Scientist: What surface does this nanobody cover on IrtA, the iron import ATP-binding/permease protein from Actinomyces?

The target sequence is: MGRGFQGAVLKMLRAPEHELAIIKAREAPPYTELTVQCPSLLGPGTNLPPTSWVRMWIPEGGREHQRAYTLTCLDREAATAQILVLHHDPAGPASRWALRAEPGSSVSVQLLGGTSYRTPADGDRMLLVGDLASAPAIAEAVEAAPPGCTVEVVMLAHADDWLPRASRPHRMSLVDPEAAEAVVLEEVDGAIGATARGGAPDWTWVALEMRLNRAVRRHLVSSGLERRSIQHQAYWVRGRAMGTTSSASSPR

The starting nanobody is: EVQLVESGGGLVQPGGSLRLSCAASGFDFAKSNMSWVRQAPGKGLEWVATIIAINGDADYVDSVQGRFTISRDNAKKSLYLQMNSLRAEDTAVYYCARDDDDDDDVEEEFKKRGQGTLVTVSS

Here is the predicted structure of the unmutated complex.
């Protein structure tokens, strides 16, 4: 009953909703990988630049919760994509839903559009800084980069976490997800030094938890990088009620 | 180009409630993190709350946690702040702001924030 009649009325009054059919679910800890099909959204007629994401409506307890997820591994001919649902402790509604998802079921989404990502120029020295929440978007961004780019990734993840990876050459440095801010900044400085001659990357994307995202961005600016070369997108908020209240997953 | 117009302020007694609104135009609102900041009489700007674009998570300064709720409506390009259990120290001019710094016009100190909306909490 969660979105029966009222869901239909809301669709008439709001941005278009699409129904993603689940065709496969696979465990890839710390994620559940869902393969989804949707001709109306994922078919050849839609514009889905790298890092595009959808708002997913997750039914639980007579309510619907919203969480945004990155579309990855698009196959426009088959109208399929993958969605990686990150699990955390304590589990949220989306995590619980994904663990129960079966082929033949479906979920409603709305296209939110792209992120702050801008396509790099060929030959750019790229630095990306991300975590488990943004790793799907980072993999898409790296895969789409022009072939002359050099790519350095700083990833907040454990060594045993499964991570989506782009197929093109890139370098990835892991940082403990619980590391202090100063440690993260030190690793970012190391990655800056690993980019091409001149030290400074031409293109940077910071895709982290909100407070750390600001800290890394501020650090990059104070280190002399041009604001125009720094793109950033907060992917989640570490917090008082993250994962335990509806504010982090409330419908909007 | 970028415009942010705050409204909903007023005079309210301690313990009361107000809902602030911010109408946005001239940028891709749905992709932007949005913040409320405030300036109390004789003080500098204080960050109040931020809501991120990608999943709607929010964070608050400690002094308002549990009393204020930030929200957004992307279809209307509007940002809101529900303020409950108001206290005298909440008296300030409230401004909304982009928090992603992609547009240098948002970085200018006073020219780009519009006029704000005054909240006065007084007996």
């Amino acid at each position: 009953m969660g979105r029966g009649f009222q869901g239909a009325v809301l669709k008439m009054l709001r941005a278009p909703e699409h129904e993603l059919a689940i065709i496969k679910a696979r465990e890839a800890p710390p994620y559940t990988e869902l393969t989804v099909q949707c001709p109306s959204l994922l078919g050849p007629g839609t514009n889905l630049p790298p890092t595009s994401w959808v708002r997913m409506w997750i039914p639980e307890g007579g309510r619907e919760h919203q969480r945004a997820y990155t579309l990855t591994c698009l196959d426009r001919e088959a109208a399929t994509a993958q969605i990686l649902v990150l699990h955390h402790d304590p589990a949220g509604p989306a995590s619980r839903w994904a663990l129960r998802a079966e082929p033949g079921s479906s979920v409603s989404v709305q296209l939110l559009g792209g992120t702050s990502y801008r396509t790099p120029a060929d030959g750019d020295r790229m630095l990306l800084v991300g975590d488990l929440a943004s790793a799907p978007a980072i993999a898409e961004a790296v895969e789409a980069a022009p072939p002359g780019c050099t790519v350095e990734v700083v990833m907040l993840a454990h060594a045993d976490d499964w991570l989506p990876r782009a197929s093109r050459p890139h370098r990835m440095s892991l940082v403990d997800p619980e590391a202090a801010e100063a440690v993260v900044l030190e690793e970012v400085d190391g990655a800056i030094g690993a980019t091409a001659r001149g030290g400074a990357p031409d293109w940077t994307w910071v895709a982290l938890e909100m407070r750390l995202n600001r800290a890394v961005r501020r650090h990059l600016v104070s280190s002399g990088l041009e604001r125009r070369s720094i793109q950033h997108q907060a992917y989640w908020v570490r917090g008082r009620a993250m994962g335990t209240t509806s504010s982090a997953s409330s419908p909007r | 180009e970028v415009q942010l117009v705050e409204s909903g302020g007023g005079l309210v007694q301690p313990g009361g409630s107000l809902r602030l609104s911010c109408a946005a135009s001239g940028f891709d609102f749905a992709k932007s993190n949005m913040s409320w900041v405030r300036q109390a009489p004789g003080k500098g700007l204080e960050w109040v709350a931020t809501i991120i674009a990608i999943n709607g998570d929010a964070d608050y300064v400690d002094s308002v946690q549990g009393r204020f709720t930030i929200s957004r409506d992307n279809a209307k390009k509007s940002l809101y702040l529900q303020m409950n259990s108001l206290r005298a120290e909440d008296t300030a001019v409230y401004y909304c702001a982009r928090d992603d710094d992609d547009d240098d016009d948002v970085e200018e100190e006073f020219k780009k924030r519009g006029q704000g909306t005054l909240v006065t909490v007084s007996s």

Colleague: It covers a hydrophobic patch, formed by target Met210 and the loop from Ala234 to Val237, with arginines around it. The binder's CDR2 lies on the patch, while its acidic CDR3 meets several of the arginines. Numbering is sequential along each chain, without an antibody scheme. Every structure and binding effect here is computed, not measured.

Scientist: Summarise the binding consequence of changing Ile52 to Glu in CDR2.

Colleague: Greatly reduced binding is predicted. Ile52 rests against target Met210, Ala234, Tyr235, Trp236 and Val237, whereas the glutamate candidate has no reliable pose. Burying a charge in that patch is probably costly. The starting design remains the incumbent, our best so far.

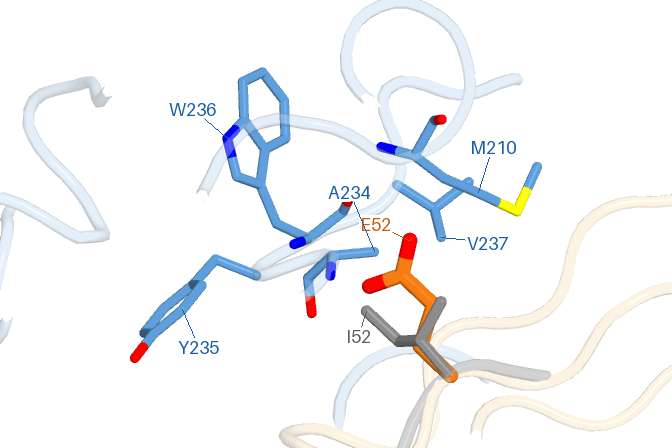
Ile52 to Glu is overlaid on the earlier pose, with the old side chain gray, the new one orange, and target Met210 and Ala234 to Val237 blue. Only one of the repeated predictions is pictured each time, with dashes for its possible hydrogen bonds; some don't hold up in repeat predictions, and the text doesn't count them.

Scientist: With Thr50 to Met, Gly56 to Gln and Asp59 to Gln, all in CDR2, would you call the result stronger or weaker?

Colleague: Weaker, by prediction, so the incumbent stays. Thr50 touches target Met210 and hydrogen-bonds to Arg214, Asp59 forms a salt bridge with target Arg211, and Gly56 has no lasting contact. The candidate cannot be placed with confidence. Losing those polar pairings may matter, but no single change can be blamed.

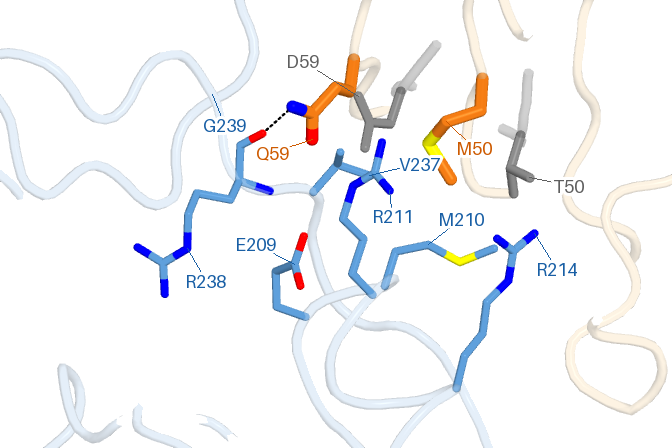
Asp59 to Gln and Thr50 to Met appear with target residues including Met210, Arg211, Arg214 and Val237.

Scientist: Suppose Asp57 to Ser is introduced in CDR2. What happens to binding?

Colleague: Predicted binding decreases. Asp57 hydrogen-bonds to the backbone of target Val237 and lies against that residue and Ala248. Serine yields no dependable pose, perhaps because it is shorter and uncharged. Aspartate stays.

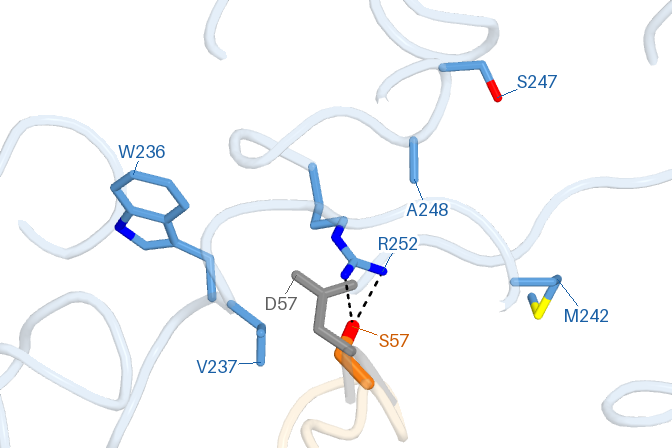
Asp57 to Ser is shown with target residues including Trp236, Val237 and Ala248.

Scientist: Would you expect Glu109 to Arg, in CDR3, to help the binder engage?

Colleague: Yes, it is predicted to help greatly, and this candidate becomes the incumbent. Glu109 has no steady partner, while Arg109 sits near target Arg214, a meeting of like charges that doesn't explain the gain. The binder also shifts: Asp101 gains a salt bridge with target Arg214, Asp57 settles against target Trp236, and Thr50 loses its hydrogen bond. The benefit may come from that rearrangement.

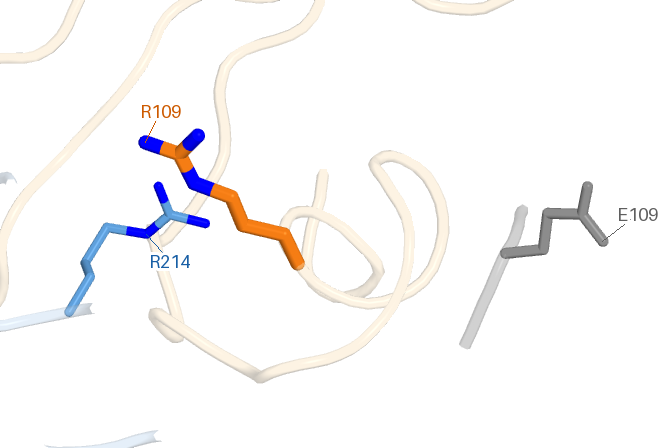
Glu109 to Arg is shown with target Arg214, the old binder overlaid on the new pose.

Scientist: Could you help me understand how Lys31 to Ala, in CDR1, affects recognition?

Colleague: Modelled recognition improves, and the change is kept. Lysine lies against target Gly114 and Thr115, while alanine meets Gly113. The backbones of binder Ala30 and Ala53 gain hydrogen bonds to target Arg55, and Ala30 reaches target Leu112. A small side chain plausibly lets the loops approach more closely.

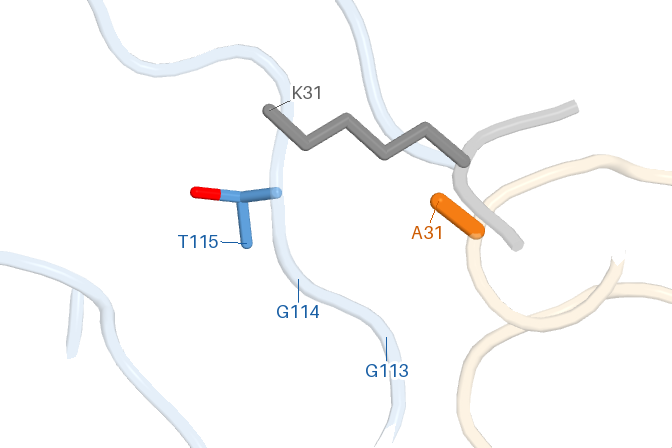
Lys31 to Ala appears with target Gly113, Gly114 and Thr115.

Scientist: How would you sum up Ile52 to Met?

Colleague: Sharply reduced binding, as computed, so isoleucine stays. Methionine keeps most of the hydrophobic contacts but misses target Tyr235. The pose shifts, and although binder Tyr60 gains a backbone hydrogen bond to target Arg211, other binder residues lose contacts with target Leu112, Arg55 and Trp236. This site seems to need isoleucine's branched shape as well as its hydrophobicity.

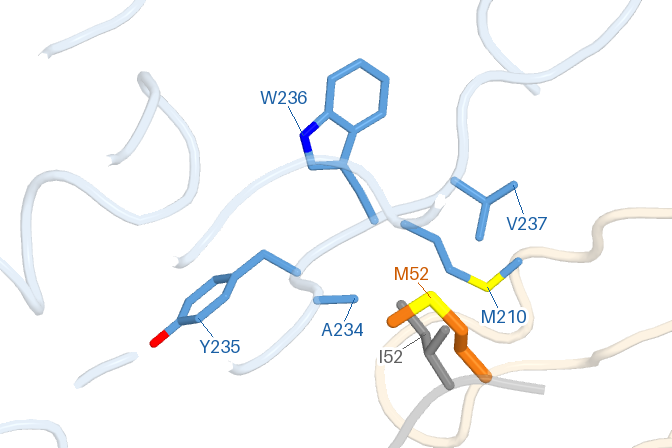
Ile52 to Met is shown with target Met210 and Ala234 to Val237.

Scientist: Would Arg109 to Tyr give a stronger or weaker binder?

Colleague: Weaker, in the prediction, and the incumbent holds. Unlike arginine beside target Arg214, tyrosine has no consistent target neighbour. The binder moves, gaining contacts with target Gln233 and Arg211 and restoring Thr50's hydrogen bond. However, binder Ile54 loses its backbone bond to target Arg55, and Asp57 leaves target Trp236, which may outweigh those gains.

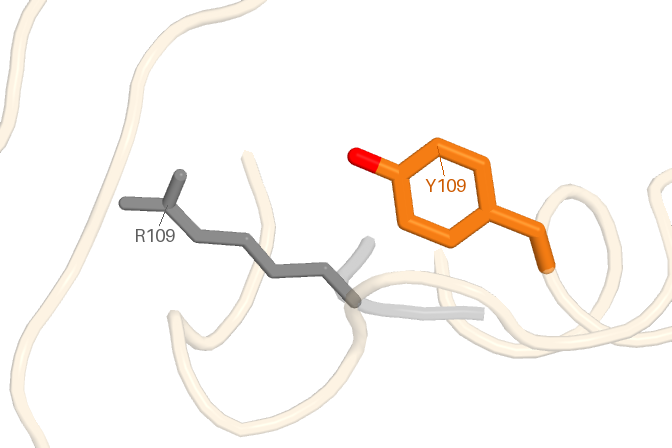
Arg109 to Tyr is shown with the old binder overlaid on the new pose.

Scientist: And what happens to binding with Arg109 to Gln?

Colleague: It is expected to decrease, so arginine stays. Glutamine also finds no steady partner, and in the shifted pose binder Ile54 trades its backbone bond to target Arg55 for one to the backbone of Ala68. A neutral polar side chain apparently cannot stand in for arginine.

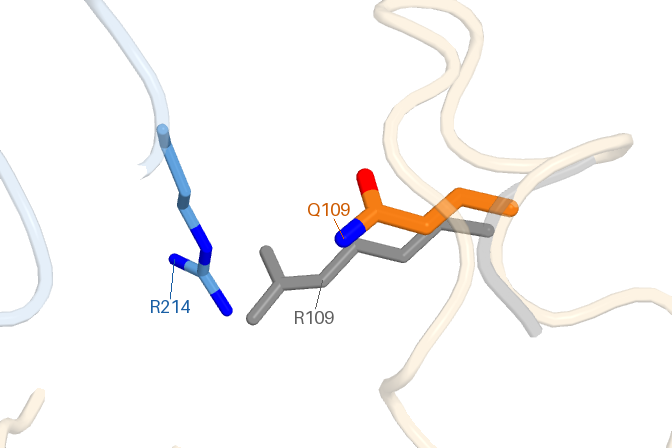
Arg109 to Gln appears with target Arg214.

Scientist: Would Ile54 to Phe in CDR2, with Asp102 to Ile and Arg109 to Glu in CDR3, help engagement?

Colleague: No, the combination is predicted to hinder it and is not kept. Phe54 retains isoleucine's contacts with target Trp53 and Tyr235 and adds Ala68, but loses the bond to Arg55. Ile102 gives up aspartate's salt bridge and backbone bond to target Arg217 and only grazes Arg214. Glu109 has no stable contact, and the pose shifts. These effects cannot be separated here.

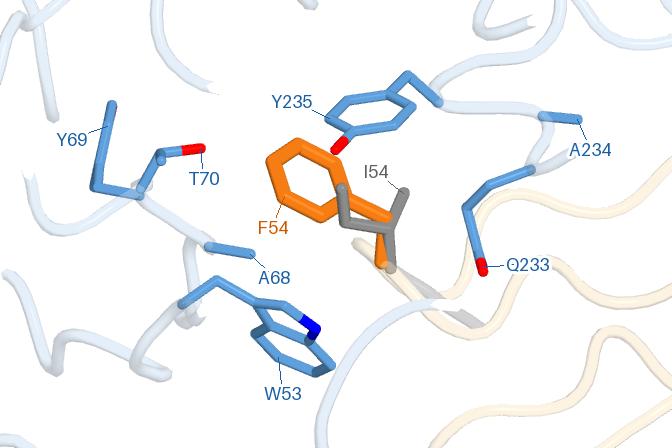
Ile54 to Phe is shown with target residues including Trp53, Ala68 and Tyr235.

Scientist: I wonder how Asp28 to His, in CDR1, affects recognition.

Colleague: Predicted recognition suffers, so aspartate remains. Asp28 only brushes target Gly113, and histidine makes no lasting contact, which explains little. The cost may be indirect, since binder Ile54 loses its bond to target Arg55 and Asp57 leaves target Trp236.

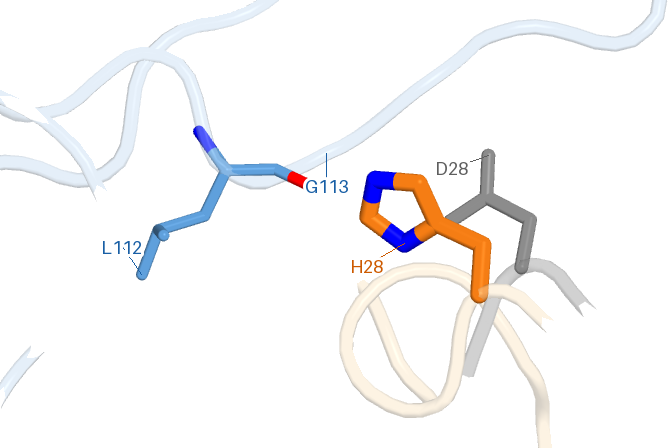
Asp28 to His appears with target Leu112 and Gly113.

Scientist: Summarise the consequence of Arg109 to Asp.

Colleague: Reduced binding is predicted, and the incumbent stands. Aspartate finds no target partner. The shifted binder gains hydrogen bonds to target Arg214 and Ala68 and a salt bridge to Arg227, but loses those same Arg55 and Trp236 contacts. Every replacement for Arg109 so far moves the binder, suggesting that arginine matters through the overall pose.

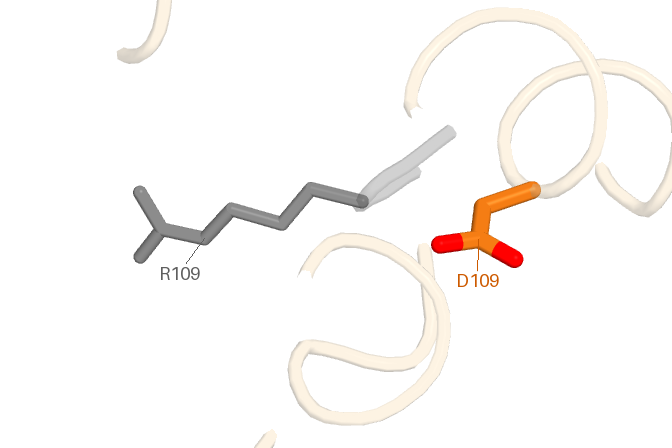
Arg109 to Asp is shown with the old binder overlaid on the new pose.

Scientist: Take Ile54 to Phe and Ala58 to Val in CDR2, with Asp103 to Gly in CDR3. Stronger or weaker?

Colleague: Stronger, as modelled, and this becomes the incumbent. Phe54 again adds target Ala68 to Trp53 and Tyr235 while losing the Arg55 bond, and binder Asn55 gains a backbone hydrogen bond to target Arg67. Position 58 just skims target Val237 either way. Asp103 lightly touches target Arg214, Arg217 and Arg227, whereas glycine brushes Arg218. A ring plausibly suits the aromatic neighbours of position 54, but the credit belongs to the changes together.

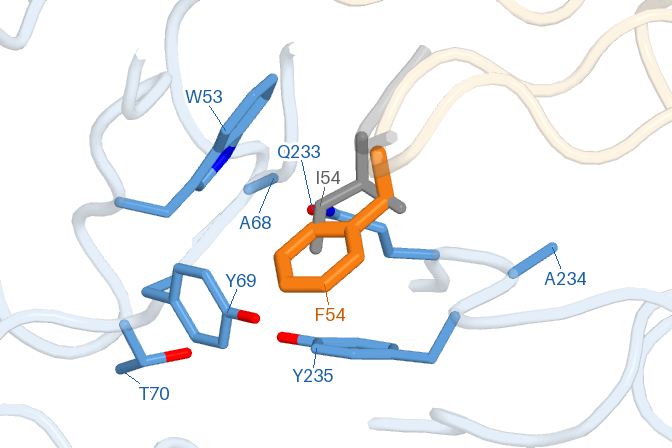
Ile54 to Phe appears with target residues including Trp53, Ala68 and Tyr235.

Scientist: If Asp57 to Phe goes in, what happens to binding?

Colleague: Computed binding decreases, so the change is dropped. Phenylalanine still lies against target Trp236 and Val237, but cannot make aspartate's salt bridge to Arg67 or its hydrogen bond to the Val237 backbone. Binder Asn55 also loses its bond to target Arg67, though it now touches Ala68. Taken with serine, this suggests that the carboxylate matters here.

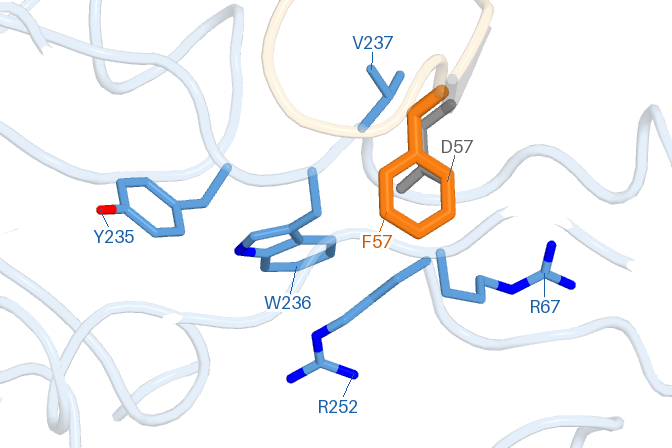
Asp57 to Phe is shown with target residues including Arg67, Trp236 and Val237.

Scientist: Would you expect Asp59 to Trp to help engagement?

Colleague: No, it is predicted to hinder it severely, and aspartate stays. Asp59 forms salt bridges with target Arg211 and Arg240 while touching Met210 and Val237. Tryptophan rests against those arginines and Val237 without pairing their charges. Its bulk may also disturb CDR2, where Ile52, Asn55 and Asp57 lose contacts with target Tyr235, Arg67 and Trp236, respectively.

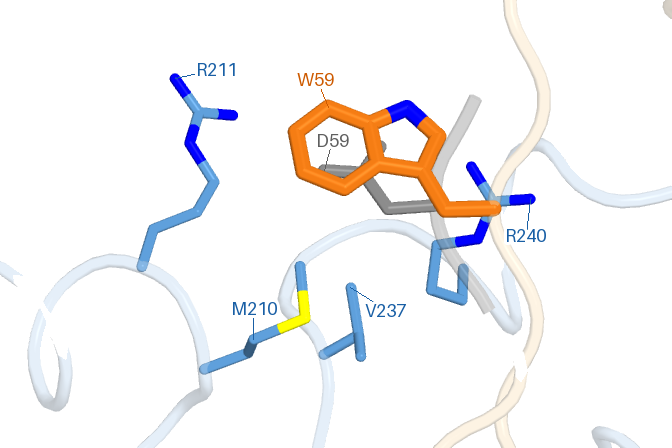
Asp59 to Trp appears with target Met210, Arg211, Val237 and Arg240.

Scientist: Help me understand what Phe54 to Ser does to recognition.

Colleague: Recognition suffers greatly in the prediction, so the incumbent holds. Serine exchanges the ring's contacts with target Trp53, Ala68 and Tyr235 for hydrogen bonds to the backbones of Ala68 and Tyr235. Binder Asn74 leaves target Leu112, and Asp102 loses salt bridges to target Arg217 and Arg227, gaining only a backbone bond to Arg217. The new hydrogen bonds apparently cannot make up for these losses.

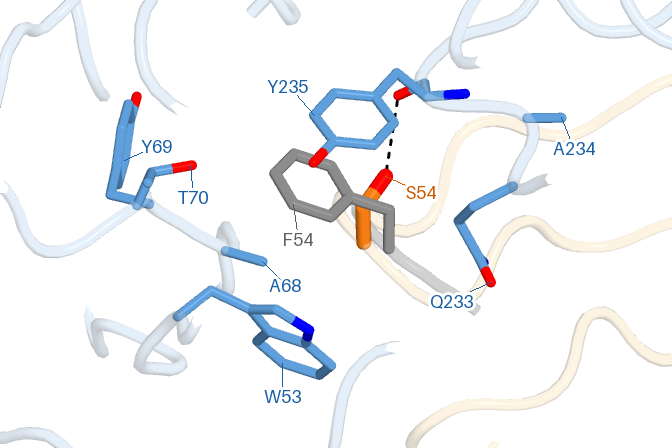
Phe54 to Ser is shown with target residues including Trp53, Ala68 and Tyr235.

Scientist: Which candidate is best overall?

Colleague: The one carrying Lys31 to Ala, Ile54 to Phe, Ala58 to Val, Asp103 to Gly and Glu109 to Arg. It is predicted to bind far better than the start, and its interface is modelled with confidence.

Its sequence is: EVQLVESGGGLVQPGGSLRLSCAASGFDFAASNMSWVRQAPGKGLEWVATIIAFNGDVDYVDSVQGRFTISRDNAKKSLYLQMNSLRAEDTAVYYCARDDDDGDDVEERFKKRGQGTLVTVSS

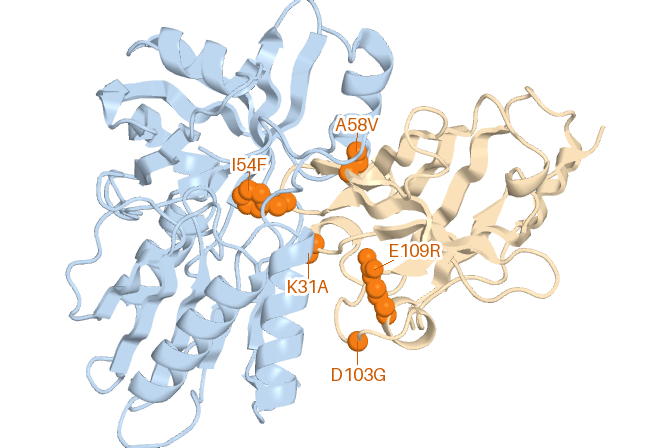
The whole final complex shows the target in pale blue, the binder in pale orange, and the side chains that differ from the start as orange spheres.

Scientist: So what does this target want from a binder?

Colleague: The predictions favor a hydrophobic centre in CDR2, with branched Ile52 on target Met210 and the Ala234 to Val237 loop, and a large nonpolar residue such as Phe54 against target Trp53 and Tyr235. Around it, they favor carboxylates that meet target arginines: Asp57 with Arg67, and Asp59 with Arg211 and Arg240. Binder Asp101, Asp102 and Asp104 continue that pattern, though none is changed alone. They also favor small alanine at binder position 31, aspartate at 28 and arginine at 109, the last two for reasons their own contacts leave unclear.

They disfavor a charge or an unbranched chain at 52, a small polar residue at 54, and aromatic bulk in place of the acids at 57 and 59. Nor do they reward acid everywhere on this arginine-rich surface: at 109, where a carboxylate finds no partner, arginine is predicted to do better.